Designing a minibinder for a MobA-like NTP transferase domain

The target is a bacterial MobA-like NTP transferase domain-containing protein, and the binder has 63 residues. Nothing here was tested at the bench: all structures and effects on binding are computed predictions.

Target sequence: MRTDLILMASGYSRRFQGNKLLYELEGMPLIAHTLQKLASLKQDKLIVVTQYDEIAKLAIAYGAVVIANPYADEGQAASIRLGIAHSTGDQALLCVADQPYLKLSTLQKLLKRSDGEHIICTSCNGSYRNPAIFPRKYYRELLELQGEQGGKQLLKKYTETVLSVECDSHQLRDIDQKTDI

Starting design: MRKEDLIAVLRRINGKYYLTYYFKYGDKEFVTEMAIPAEEFDKFLELAKEAYKKLEELVEKEE

Modelled complex:
């Protein structure tokens, strides 16, 4: 079963001075923490969707292909649509770029739990979260997302059949401003 | 026509950079690829934006 890894990296850094994904955390850019783990999964495709030249350069260094996102102003759905439209595997793992504490072992558990049938997501304290795996049968709906919609819309729609991998809240911490570090 | 009917992809193969355009017209898919000099890497996103804009202009003329 082939999995495409899709890292959504087009978001704005509204509460940072400069691009938060390039902010150094423990000796490397914030996004590099996630890139390193995704590259370590050794799946056929690592896709990074971004509007930023520096992010594109970094992603290439980790072995990713980069999709240009000229529609980042329209919201996160455009990143998902572009990544899914370029996907050729049986399922897609959708990741956000601002979760630097996510463990490789959690990503490995998501892949191991995947069956090509169910949406597999992370969960914390009863809440479904990113990252999540979507089988190909859901791609049509992902391609219909608009604006600020994301994979959450499908998690909500299919809540009775979604399977989850529970993890601690620290792993899923989003970084939106410097005080979050 | 959808915005995803044109996708601009940057990849590195054997130390060289390539910009690949994937686009759809009807039931057919077309692929065009060009090498990008390392010093023009910064223009990848600008080149992609120009291609997207030109495609949107052509679609509008079909109406």
């Amino acid at each position: 079963m082939r999995t495409d890894l899709i890292l959504m990296a087009s978001g704005y850094s509204r509460r940072f001075q400069g691009n938060k994904l390039l902010y150094e955390l423990e000796g490397m850019p914030l996004i590099a923490h996630t890139l390193q783990k995704l590259a370590s999964l050794k799946q056929d495709k690592l896709i990074v969707v971004t509007q930023y030249d520096e992010i594109a350069k970094l992603a290439i260094a980790y072995g990713a292909v980069v999709i240009a996102n000229p529609y980042a102003d329209e919201g996160q759905a455009a990143s998902i649509r572009l990544g899914i439209a370029h996907s050729t595997g049986d399922q897609a793992l959708l990741c956000v770029a601002d979760q630097p504490y996510l463990k490789l072992s959690t990503l490995q558990k998501l892949l191991k739990r995947s069956d090509g049938e169910h949406i597999i997501c992370t969960s914390c304290n009863g809440s479904y979260r990113n990252p999540a795996i979507f089988p190909r049968k859901y791609y049509r709906e992902l391609l219909e997302l608009q604006g600020e919609q994301g994979g959450k819309q499908l998690l909500k729609k299919y809540t009775e059949t979604v399977l989850s991998v529970e993890c601690d809240s620290h792993q899923l911490r989003d970084i939106d401003q410097k005080t979050d570090i | 026509m959808r915005k995803e009917d044109l996708i601009a992809v940057l990849r590195r193969i054997n130390g060289k950079y390539y910009l690949t355009y994937y686009f759809k017209y009807g039931d057919k898919e077309f692929v065009t690829e060009m090498a990008i000099p390392a010093e023009e890497f910064d223009k990848f996103l600008e080149l992609a934006k120009e291609a997207y804009k030109k495609l949107e202009e052509l679609v509008e003329k079909e109406e």

The binder's first strand lies alongside a target strand, with Ala8 and Leu10 forming backbone hydrogen bonds to the target's Ala68 and Val66. The binder's helix covers a neighbouring patch, from the target's Gln51 to its Pro70, while binder Lys3 and Glu4 form salt bridges with target Glu74 and Arg81. Each design below is compared with the reference, the best design so far, which is initially the starting one.

1. Binder Arg11, on the first strand, rests against target Val65, while Glu56, in the helix, grazes target Tyr71. Is a variant changing Arg11 to Tyr and Glu56 to Trp predicted to be the better binder? Result: No, predicted much worse. The model finds no convincing placement for it. Both new side chains are bulky rings, but their effects cannot be separated here.

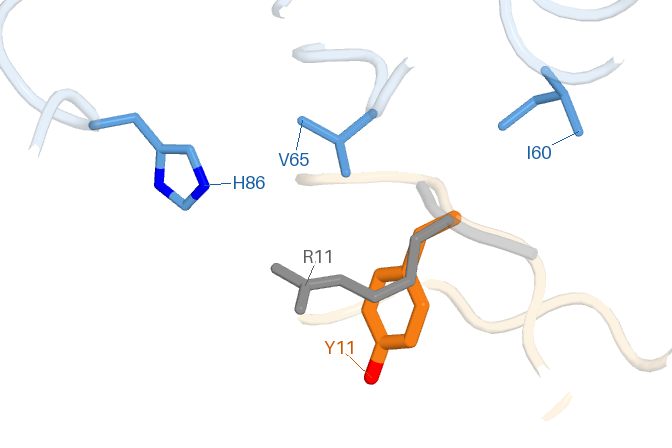
Arg11 to Tyr near target Ile60, Val65 and His86, with the old side chain gray, the new one orange and target residues blue. Each close-up shows one of several predicted models, with close polar atoms joined by dashes; the text counts only contacts that most of the models share.

2. Binder Arg12 touches target Ile60, and Phe41, in the helix, lies against target Ala56 and Lys57. Is the binder improved by Arg12 to Gly with Phe41 to His? Result: It appears not; predicted binding worsens sharply. The binding position becomes uncertain. Glycine removes a side chain and can loosen a strand, while histidine is more polar than phenylalanine, so either could be responsible.

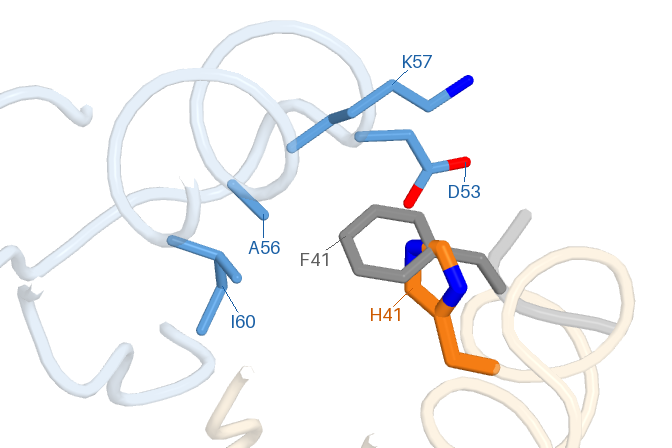
Phe41 to His, overlaid on the reference pose, with target Asp53, Ala56, Lys57 and Ile60.

3. Binder Val9, on the first strand, meets target His86, and Phe44, in the helix, covers target Ala56, Val66 and Ala68. Are Val9 to Ala and Phe44 to Met likely to make the binder stickier? Result: No, likely far less sticky. No reliable complex emerges. Shrinking one side chain and swapping a rigid ring for a flexible chain may leave this hydrophobic surface poorly covered.

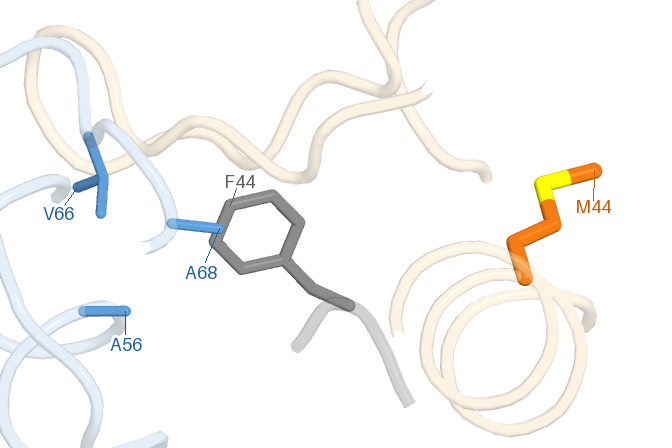
Phe44 to Met, overlaid on the reference pose, with target Ala56, Val66 and Ala68.

4. Binder Ala8 pairs with the backbone of target Ala68, and Leu45, in the helix, contacts target Gln51, Tyr52, Asp53 and Ala68. Should Ala8 to Asp and Leu45 to Ala go into an affinity-maturation round? Result: No; they are predicted to undermine binding severely. The model cannot settle on a pose. Aspartate generally suits strands poorly and alanine offers little reach, so both are suspects.

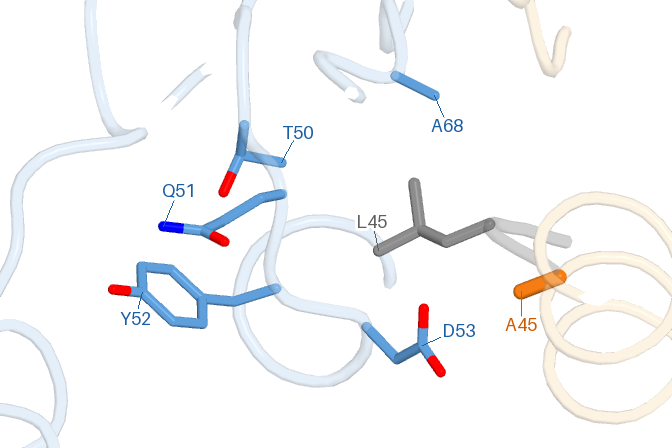
Leu45 to Ala with target Thr50, Gln51, Tyr52, Asp53 and Ala68.

5. Binder Leu10 hydrogen-bonds to the backbone of target Val66 and touches Ile60, close to where binder Phe41 meets target Ala56 and Lys57. Do Leu10 to Thr and Phe41 to Leu increase binding, decrease it or leave it unchanged? Result: Greatly decreased, by prediction. The fit to the target is unresolved. Both mutations trim hydrophobic bulk along the same target helix, which may explain the loss.

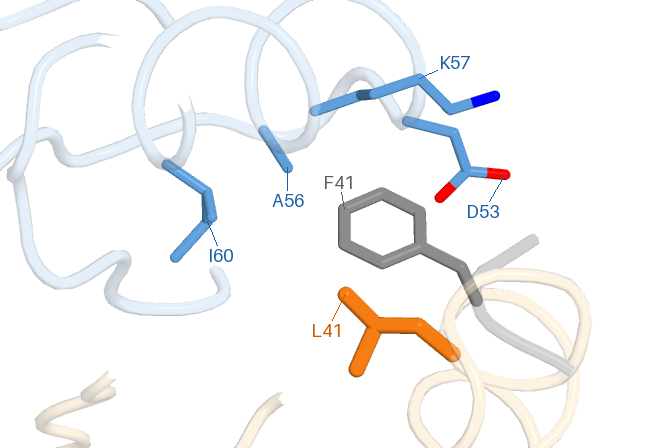
Phe41 to Leu, overlaid on the reference pose, with target Asp53, Ala56, Lys57 and Ile60.

6. Binder Val9 sits against target His86, and Leu45 against the target's Gln51 to Asp53 stretch and Ala68. Is a variant changing Val9 to Ile and Leu45 to Gln predicted to bind better? Result: No, predicted much worse. It has no dependable docking position. Burying a polar glutamine could be costly, though the larger isoleucine cannot be cleared of blame.

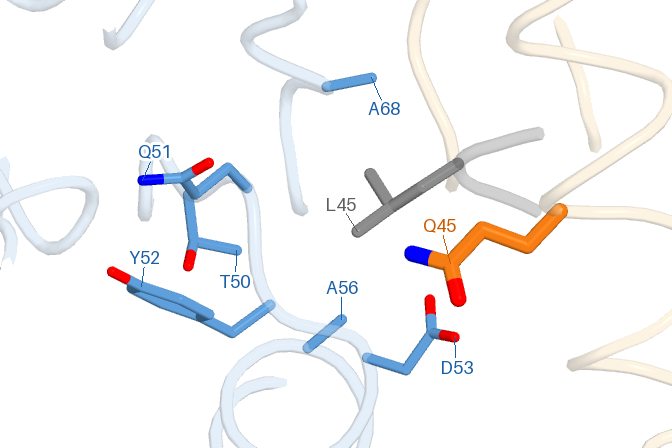
Leu45 to Gln, overlaid on the reference pose, with target Thr50, Gln51, Tyr52, Asp53, Ala56 and Ala68.

7. Binder Val9, the contact with target His86, now changes alone. Is the binder improved by Val9 to Thr? Result: It appears not; computed binding falls steeply. The pose is again uncertain, so the starting design remains the reference. Threonine keeps valine's shape but replaces a methyl with a hydroxyl, and this interface may have little hydrophobic contact to spare.

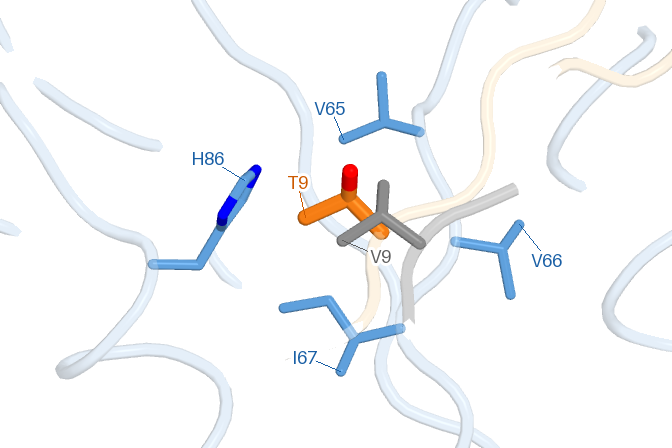
Val9 to Thr, overlaid on the reference pose, with target Val65, Val66, Ile67 and His86.

8. Binder Val9 touches target His86, while Leu45 touches target Gln51, Tyr52, Asp53 and Ala68. Is Val9 to Thr together with Leu45 to Phe likely to make the binder stickier? Result: Yes, likely far stickier, and this becomes the reference. Phe45 keeps leucine's contacts and adds target Thr50 and Ala56. Thr9 touches target Val65 as well as His86, while binder Leu10 loses target Ile60. Phe45 is the only difference from design 7, so it earns the credit, probably because its ring fills the patch more completely. Thr9 is carried along without evidence that it helps.

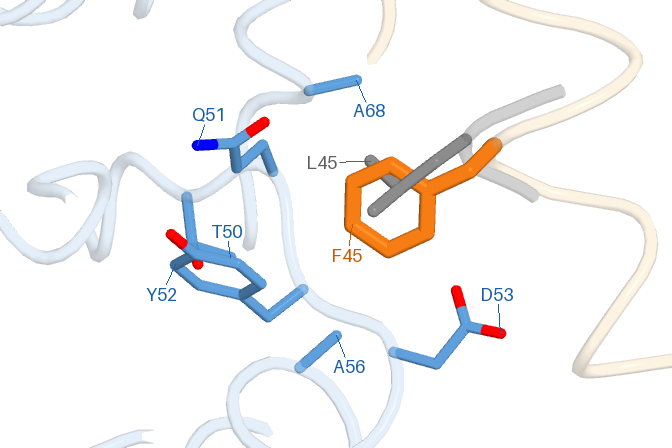
Leu45 to Phe with target Thr50, Gln51, Tyr52, Asp53, Ala56 and Ala68.

9. In this reference, binder Arg11 still leans on target Val65. Should Arg11 to Tyr, on its own, go into affinity maturation? Result: No; it seems to undermine predicted binding badly. Even with Phe45 present, the model cannot place the binder with confidence. A stiff ring may fit beside the paired strands less well than flexible arginine, which could also account for design 1.

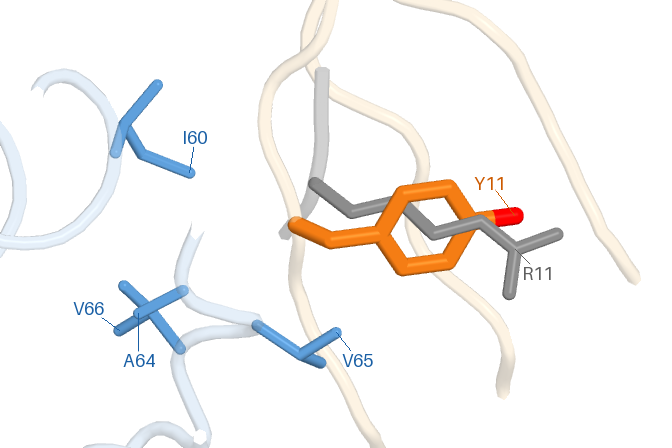
Arg11 to Tyr, overlaid on the reference pose, with target Ile60, Ala64, Val65 and Val66.

10. Binder Glu4, in the opening loop, contacts target Arg81, Leu82 and Ala85 and forms a salt bridge with that arginine. Does Glu4 to His increase binding, decrease it or leave it unchanged? Result: Increased, by prediction, giving a new reference. His4 settles against target Ala85 and Leu143, and binder Glu56 gains a hydrogen bond to target Tyr71. A ring on this nonpolar spot may be worth more than the salt bridge it replaces.

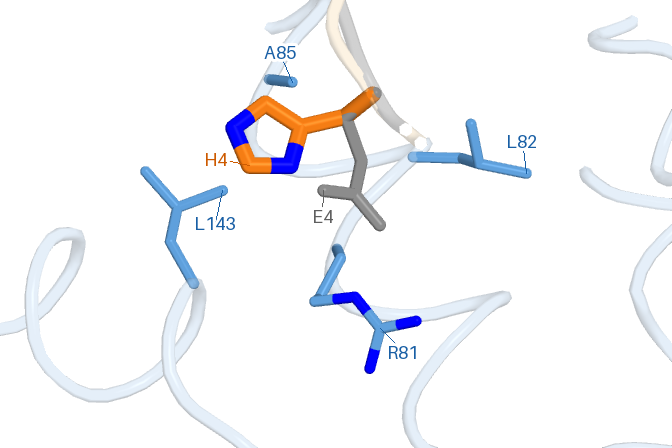
Glu4 to His with target Arg81, Leu82, Ala85 and Leu143.

11. In the binder's helix, Tyr52 hydrogen-bonds to the backbone of target Ala68 and touches Ala68, Pro70 and Tyr71, while Glu56 hydrogen-bonds to target Tyr71. Is a variant changing Tyr52 to Met and Glu56 to Ile predicted to be the better binder? Result: Yes, predicted better, and it takes over as the reference. Both hydrogen bonds go. Met52 lies on target Ala68 and Pro70, and Ile56 only brushes Tyr71. Binder Ile7 gains target Leu82, and binder Lys53 gains target Tyr71. The binder may be seating more snugly, but neither mutation can be credited alone.

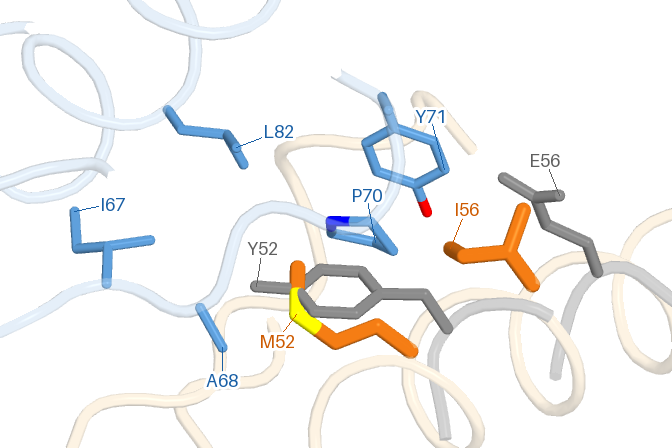
Tyr52 to Met and Glu56 to Ile with target Ile67, Ala68, Pro70, Tyr71 and Leu82.

12. Binder Met52 now covers target Ala68 and Pro70. Is the binder improved by Met52 to Asp? Result: It appears not; modelled binding worsens. Asp52 hardly reaches those residues, and binder Lys53 loses target Tyr71. A short, charged side chain probably cannot cover this nonpolar spot as methionine or tyrosine does.

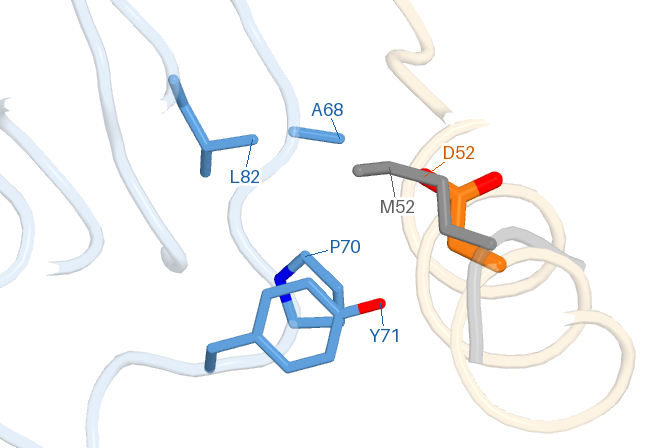
Met52 to Asp with target Ala68, Pro70, Tyr71 and Leu82.

13. Binder Lys49, in the helix, hydrogen-bonds to the backbone of target Gln51 and lies along Gln51, Ala68, Asn69 and Pro70. Is Lys49 to Trp likely to make the binder stickier? Result: No, likely far less sticky. Trp49 keeps the hydrogen bond and makes extensive contacts, largely in the patch Phe45 occupied. The binder shifts, and its Phe41 loses target Ala56, Lys57 and Ile60. The big ring seems to compete with an existing anchor and push the helix out of place.

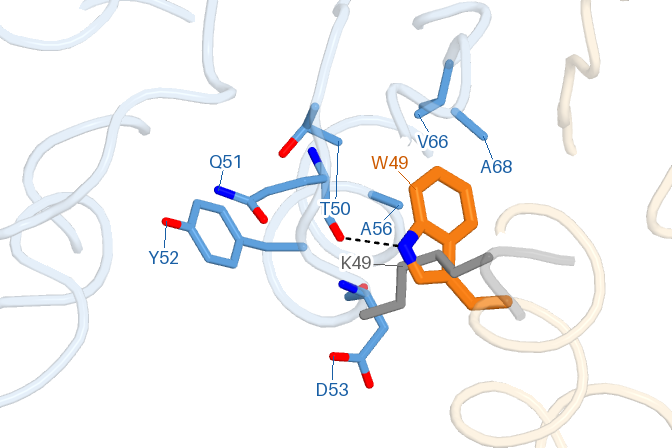
Lys49 to Trp, with the old binder overlaid on the new pose, beside target Thr50, Gln51, Tyr52, Asp53, Ala56, Val66 and Ala68.

14. Binder Leu10 pairs with the backbone of target Val66. Should Leu10 to Ile go into affinity maturation? Result: Optional; predicted binding seems about the same, and the reference keeps leucine. Ile10 preserves the hydrogen bond and picks up target Ile60. The two side chains are similar in size and hydrophobicity, which probably makes them interchangeable here.

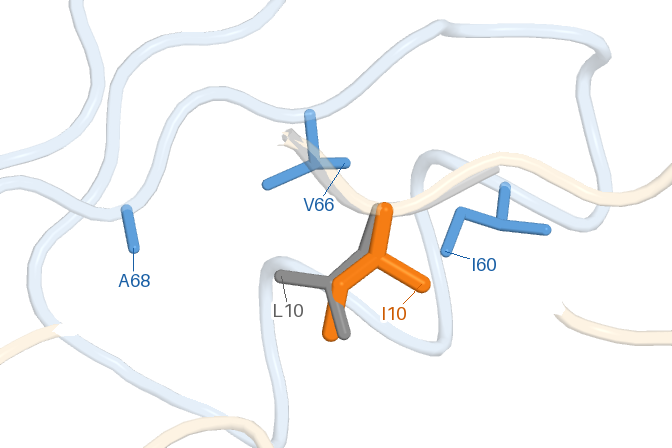
Leu10 to Ile with target Ile60, Val66 and Ala68.

15. Binder Tyr22, on the second strand, touches target His86, and Phe41 spans target Ala56, Lys57 and Ile60. Do Tyr22 to Gln and Phe41 to Ile increase binding, decrease it or leave it unchanged? Result: Greatly decreased, by prediction. No trustworthy pose is found. Losing aromatic surface is a plausible cause. Every replacement of Phe41 has fared badly, but always alongside another mutation.

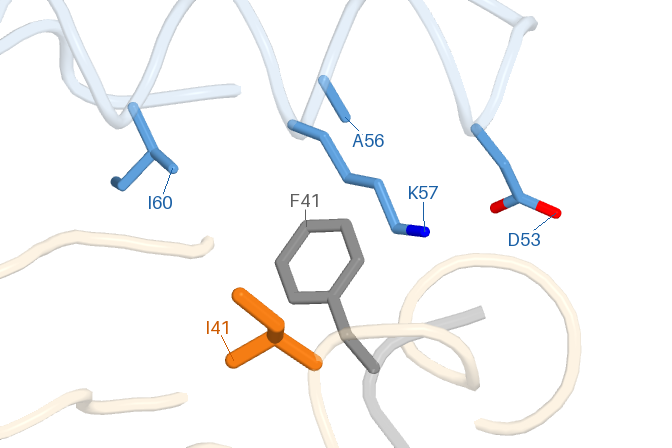
Phe41 to Ile with target Asp53, Ala56, Lys57 and Ile60.

16. Binder Tyr17, also on the second strand, rests on target Ile60. Is the Tyr17 to Glu variant predicted to be the better binder? Result: No, predicted much worse. Glu17 only skims Ile60, and contacts also vanish between binder Tyr22 and target His86 and between binder Lys49 and target Gln51. A carboxylate is a poor cover for isoleucine, and the distant losses suggest the ring also helps steady the binder.

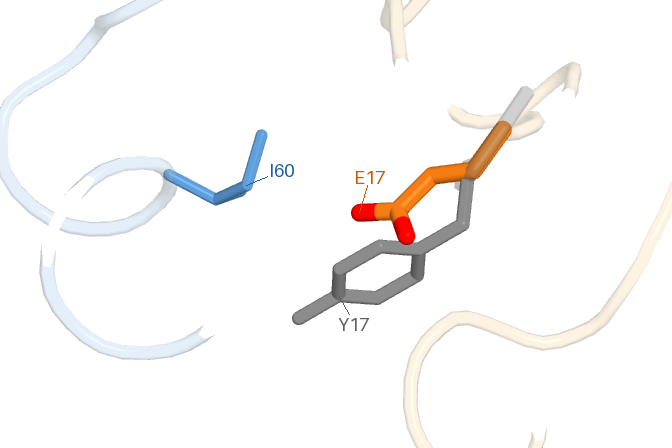
Tyr17 to Glu with target Ile60.

The best overall is design 11, which carries Glu4 to His, Val9 to Thr, Leu45 to Phe, Tyr52 to Met and Glu56 to Ile. It is predicted to bind far better than the start, with a confidently modelled interface.

Final design: MRKHDLIATLRRINGKYYLTYYFKYGDKEFVTEMAIPAEEFDKFFELAKEAMKKLIELVEKEE

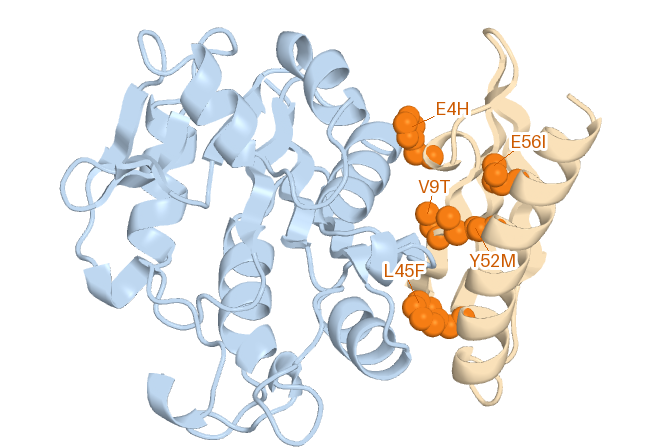
The whole final complex, with the target pale blue, the binder pale orange and side chains that differ from the start as orange spheres.

So what does this target want? The predictions favor strand pairing from binder positions 8 and 10 to target Ala68 and Val66, with leucine or isoleucine at 10, surrounded by well-fitted, mostly nonpolar side chains. The clearest gain is phenylalanine at 45, covering the target's Thr50 to Asp53 stretch, Ala56 and Ala68. They also favor histidine at 4 near target Ala85 and Leu143, tyrosine at 17 on target Ile60, and methionine at 52 on target Ala68 and Pro70, introduced together with isoleucine at 56. Keeping the binder's Phe41 and Tyr22 looks prudent, though neither was changed alone.

The predictions argue against acidic residues at binder positions 17 and 52, against replacing the flexible Arg11 with tyrosine or Lys49 with tryptophan, and against threonine at 9 without Phe45. In these models, a salt bridge or side-chain hydrogen bond can be given up, and extra contacts help little if they displace the ones holding the binder in position.